User: The target is an HPF/RaiA family ribosome-associated protein from a Gammaproteobacteria bacterium: MQIHVKVPSPAMARRIEQLTRFYLTGLISETGDVRISLESVHDRLGSLLCRCRVAAVGIVVEETQGDPVLATTRALDRTVRTLRRGRVPGQFRRTL

The starting binder is a nanobody: QVQLVESGGGLVQAGGSLRLSCAASGSIFSLYDMGWYRQAPGKQRDFLAVIFVDGVTFYADSVKGRFTISRDNAKNTAYLQMNSLKVEDTAVYYCAAIDSDSNKRAYWGQGTQVTVSS

Where do they meet?

Expert: Mostly along a target helix bearing R15, Q18, L19, R21, F22 and Y23. The binder's CDR2 covers the R15 end, while its D33, Y37, F47, V50 and I98 gather around target F22. Binder D46 also forms a salt bridge with target R84. Numbering is sequential along each chain, with no antibody scheme. All structures and effects on binding here come from a prediction model, not from experiments.

User: What does G35N do in the binder's CDR1?

Expert: G35 only grazes target F22. With asparagine, the design is far less likely to bind than the start, by the model, and has no reliable placement on the target. Glycine may leave room for the F22 ring that a side chain would take up.

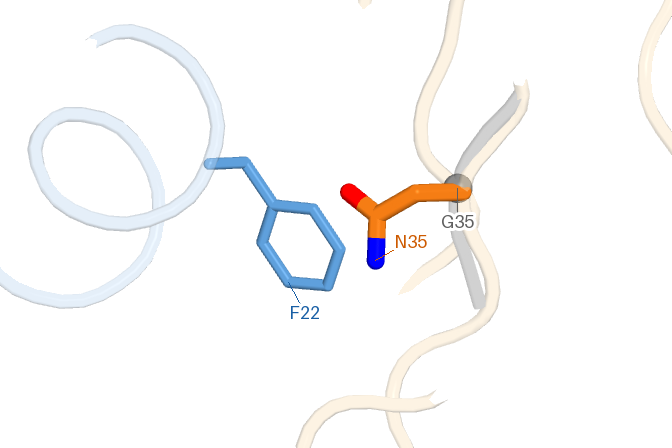
G35N laid onto the earlier pose near target F22, with the old residue gray, the new one orange and target residues blue. Throughout, dashed lines are the polar contacts of just the one model drawn; the text counts only contacts that most of the models share.

User: What about F58W in CDR2?

Expert: F58 rests against target R15, L19 and V69. The change is predicted to strengthen binding, so this design becomes the running best. Tryptophan keeps L19 and V69 and trades R15 for target T72. Its larger ring may cover this partly nonpolar patch better.

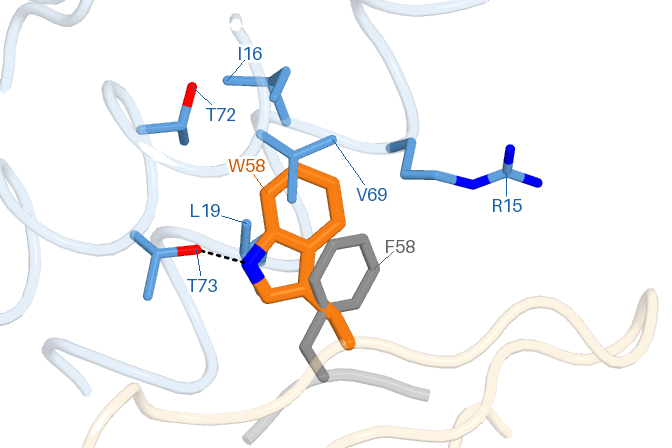
F58W among target R15, I16, L19, V69, T72 and T73.

User: With W58 in place, how does F52I fare?

Expert: F52, also in CDR2, lies against target R15 and L19. This design is a far poorer predicted binder, and the model cannot place it with confidence. A branched aliphatic side chain probably cannot reproduce the flat face that the ring offers the helix.

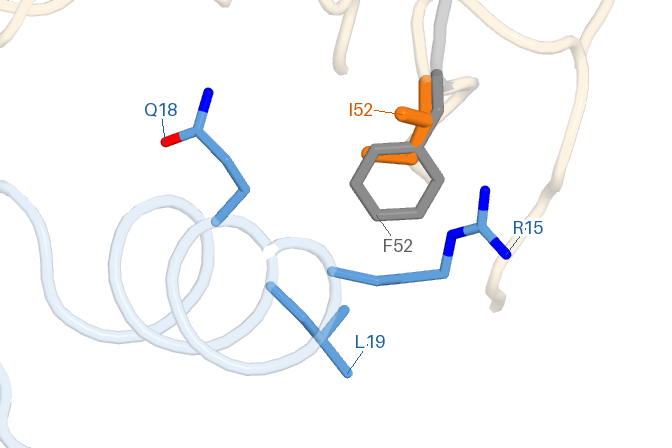
F52I laid onto the earlier pose, with target R15, Q18 and L19.

User: And S100T in CDR3?

Expert: S100 lightly brushes target R14 and Q18. Threonine is predicted to weaken binding, so serine stays. T100 only skims Q18. Elsewhere, binder F47 gains target L19 and binder W58 gains target I16, while binder Q44 loses target R87. These contacts do not clearly explain the decline.

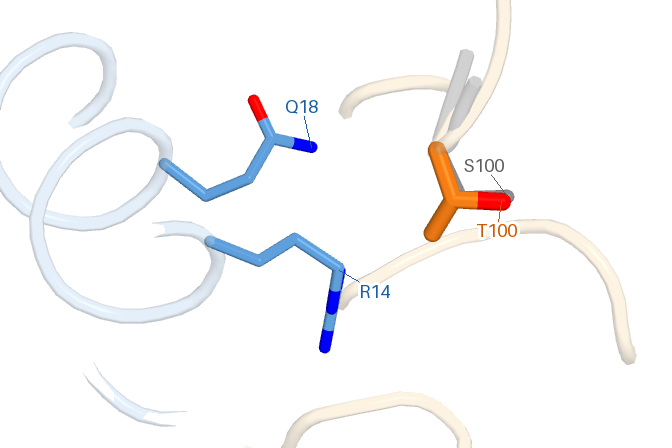
S100T beside target R14 and Q18.

User: What happens with W58H?

Expert: W58 touches target L19, V69 and T72. With histidine, the design is more likely to bind, by the model, and becomes the running best. H58 sits against target L19, Y23 and T73 and hydrogen-bonds to Y23. The backbone of binder S100 gains a hydrogen bond to target R14, though binder D33 and D99 lose theirs to target Q18. A compact ring with a polar nitrogen plausibly suits a spot bordered by both leucine and tyrosine.

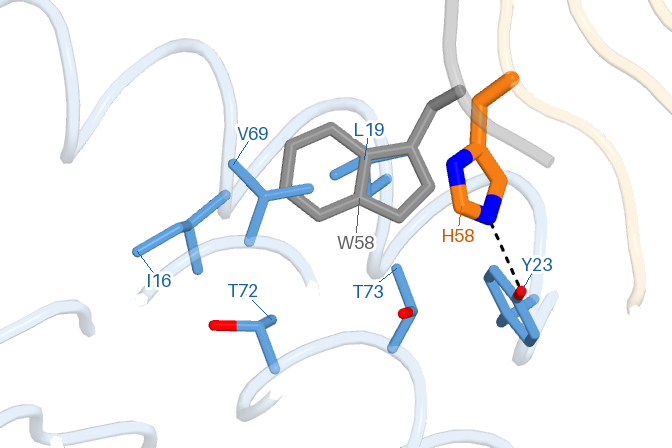
W58H among target I16, L19, Y23, V69, T72 and T73.

User: On that H58 design, what does S100Q do?

Expert: S100 meets target R14 through its backbone hydrogen bond. Glutamine gives a better predicted binder and is carried forward. Q100 leans on target Q18 instead. Binder K104 gains a salt bridge to target E17 and settles against target R21 despite their like charges, while binder N103 loses its hold on R21. The longer side chain, free of threonine's branch near the backbone, may help CDR3 sit more favorably along the helix.

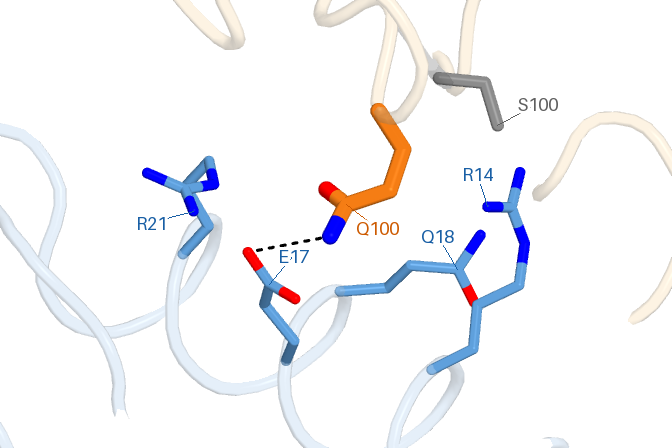
S100Q with target R14, E17, Q18 and R21.

User: How about I98L, in the same loop?

Expert: I98 presses against target R21 and F22. The change is predicted to weaken binding greatly and is dropped. Leucine touches the same residues, but the binder shifts. Its Q100 leaves target Q18, and its D101 and K104 lose their salt bridges to target R14 and E17, although its D99 gains a backbone hydrogen bond to Q18. Isoleucine's shape seems to position the rest of the loop.

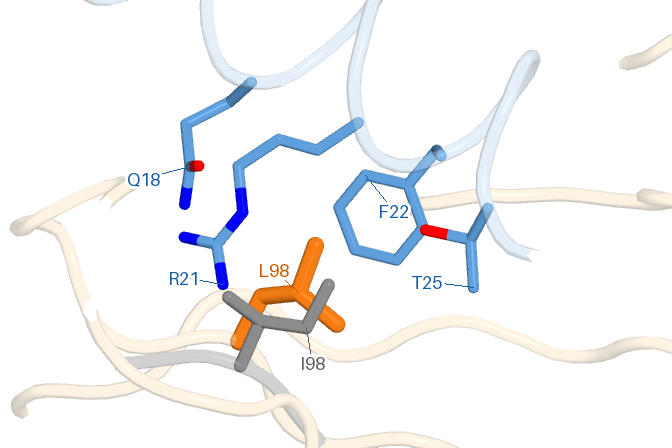
I98L with target Q18, R21, F22 and T25.

User: What comes of F52W?

Expert: In the running best, F52 spans target R15, Q18 and L19. Tryptophan makes the design much less likely to bind, by the model, and no dependable complex emerges. Being aromatic is apparently not enough, and the larger ring may not fit.

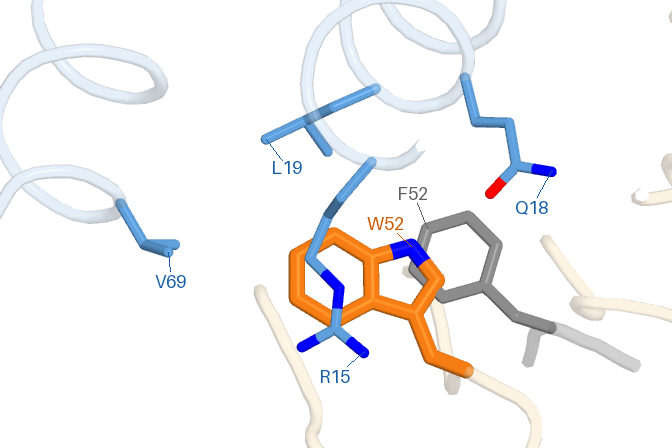
F52W near target R15, Q18, L19 and V69.

User: And V53T next door?

Expert: V53 has no consistent contact with the target. Predicted binding is about the same, and the running best keeps valine. Threonine finds no lasting partner either, which probably explains why this similarly sized, more polar residue is tolerated.

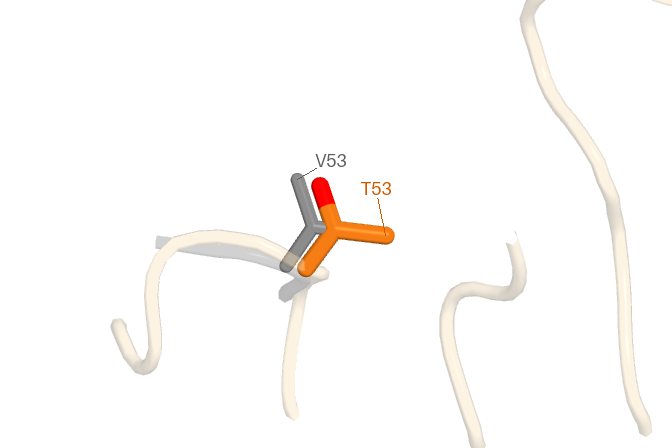
V53T, with no target residue near enough to draw.

User: What does F52S do?

Expert: It removes the ring that covers target R15, Q18 and L19. The result is a much poorer predicted binder with no trustworthy placement. Small, polar serine would presumably leave that stretch of helix uncovered.

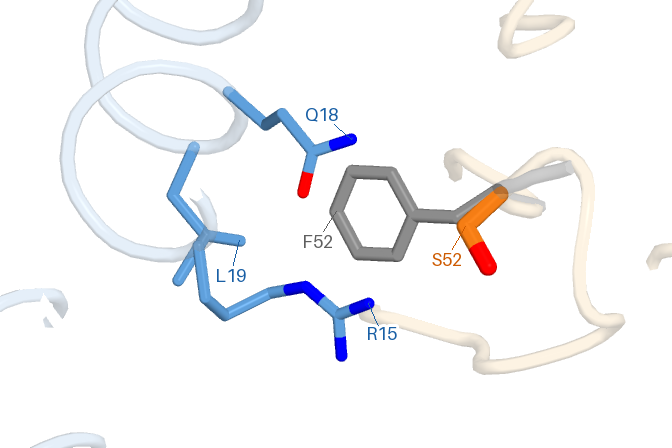
F52S laid onto the earlier pose, beside target R15, Q18 and L19.

User: And F52V?

Expert: Valine replaces the same ring over target R15, Q18 and L19. This is predicted to weaken binding sharply, and the arrangement of the complex is uncertain. Valine is nonpolar, but it probably lacks phenylalanine's reach and flat surface. F52 stays.

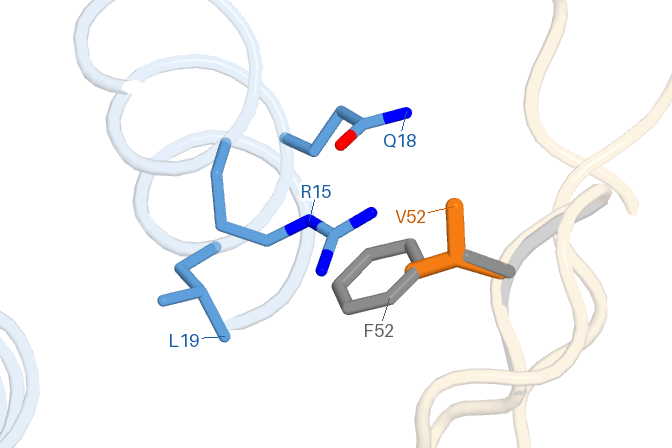
F52V laid onto the earlier pose, facing target R15, Q18 and L19.

User: How does H58N compare with the running best?

Expert: H58 contacts target L19, Y23 and T73, with a hydrogen bond to Y23. The asparagine design is far less likely to bind, by the model, which finds no convincing fit. Asparagine can also form hydrogen bonds, so histidine's contribution likely depends on its ring as well.

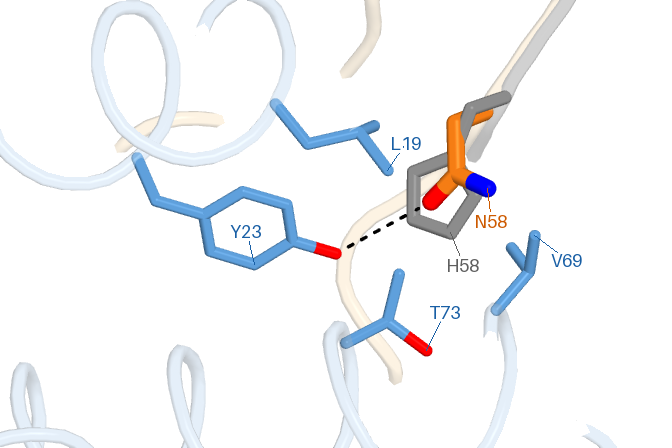
H58N with target L19, Y23, V69 and T73.

User: What about D54K in CDR2?

Expert: D54 forms a salt bridge with target R15. Lysine gives a far poorer predicted binder that cannot be positioned reliably. Reversing the charge would remove the bridge and put a positive group near arginine, a plausible cause.

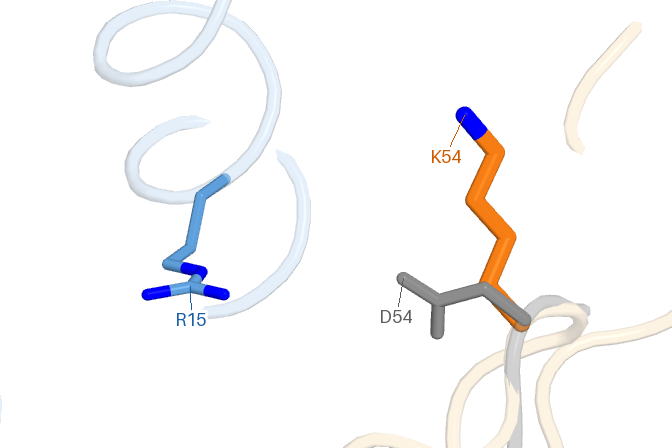
D54K beside target R15.

User: What is the effect of H58Y?

Expert: H58 nestles among target L19, Y23 and T73. Tyrosine is predicted to weaken binding, so histidine remains. Y58 touches target R15, L19 and V69, as the original phenylalanine does, and makes no hydrogen bond to Y23. That loss may outweigh the new contacts of binder Q44, D46 and F52 with target R87, R84 and F22, respectively.

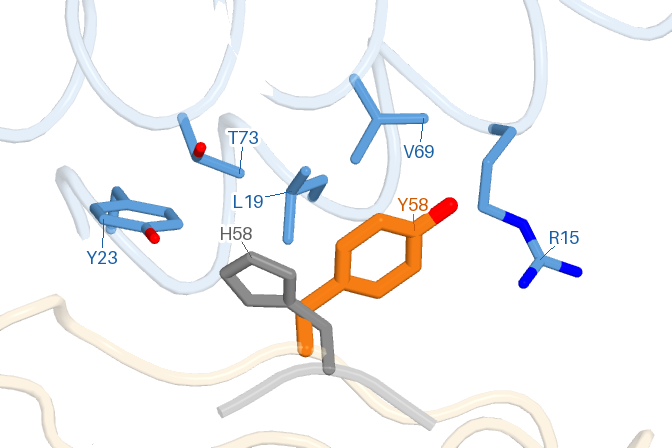
H58Y among target R15, L19, Y23, V69 and T73.

User: And V50L in CDR2?

Expert: V50 sits against target F22. With leucine, the design is much less likely to bind, by the model, and is set aside. L50 keeps F22 and adds target L19, but binder H58 loses its contact and hydrogen bond with target Y23. Binder D61 also loses a salt bridge to target R74 and ends up near the like-charged target D77. The extra bulk probably pushes neighboring contacts out of alignment.

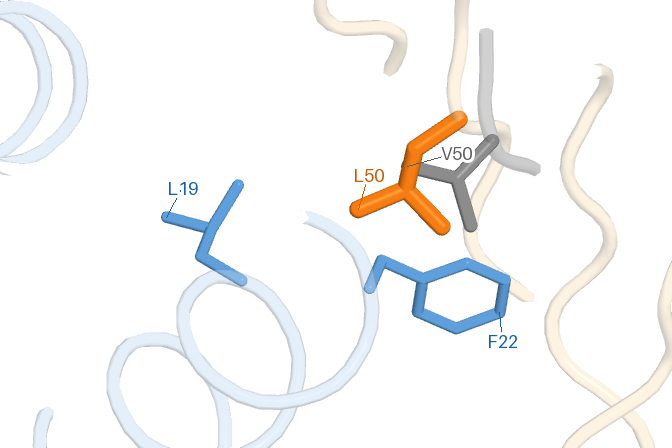
V50L with target L19 and F22.

User: How does D54S fare?

Expert: D54 pairs its negative charge with target R15. Serine is predicted to weaken binding greatly, leaving no well-defined complex. Since a neutral residue is costly here, as lysine is, the salt bridge itself seems to matter, beyond simply avoiding repulsion.

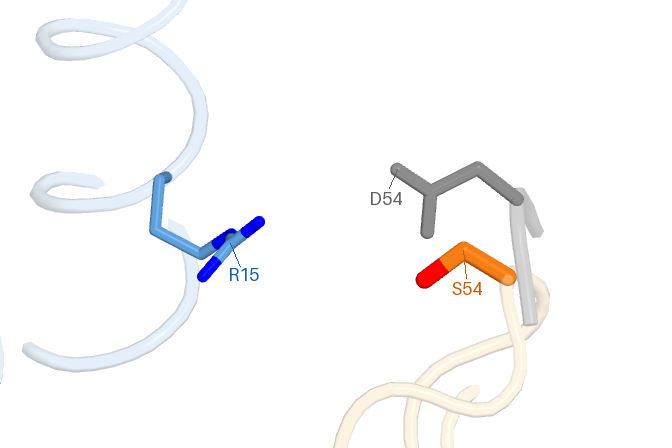
D54S beside target R15.

User: Which design is best overall?

Expert: The one carrying F58H+S100Q, with histidine reached by way of tryptophan. It is a far better predicted binder than the start, and its interface is modelled with confidence.

Its sequence is: QVQLVESGGGLVQAGGSLRLSCAASGSIFSLYDMGWYRQAPGKQRDFLAVIFVDGVTHYADSVKGRFTISRDNAKNTAYLQMNSLKVEDTAVYYCAAIDQDSNKRAYWGQGTQVTVSS

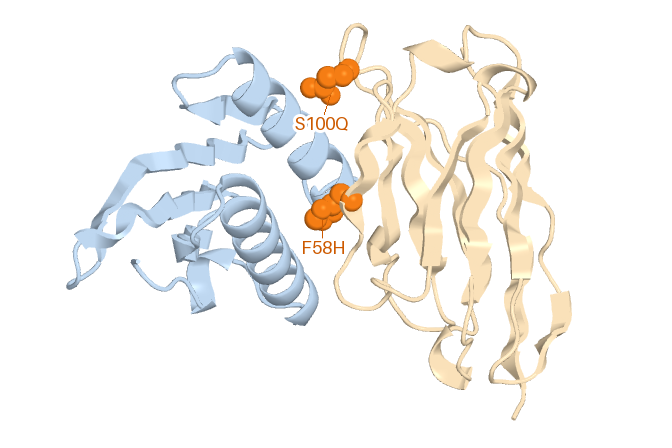
The whole final complex, with the target pale blue, the binder pale orange and the side chains of F58H+S100Q as orange spheres.

User: What does this target want from a binder?

Expert: The predictions favor a close fit around target F22, with glycine at binder position 35, valine at 50 and isoleucine at 98. Binder D33, Y37 and F47 complete that surface, though no design tests them.

In CDR2, they favor phenylalanine at 52 across target R15, Q18 and L19, negatively charged aspartate at 54 for target R15, and histidine at 58, which offers both a ring and a hydrogen bond to target Y23. In CDR3, they favor glutamine at 100 against target Q18. Around this core, binder D46, D61, D101 and K104 form modelled salt bridges with target R84, R74, R14 and E17, respectively, whose separate contributions are untested.

The predictions argue against extra bulk at binder positions 35 and 50, leucine at 98, threonine at 100, a smaller or larger residue at 52, and losing the charge at 54 or the ring at 58. Position 53, off the interface, tolerates threonine, but within the core even a conservative change can greatly weaken predicted binding.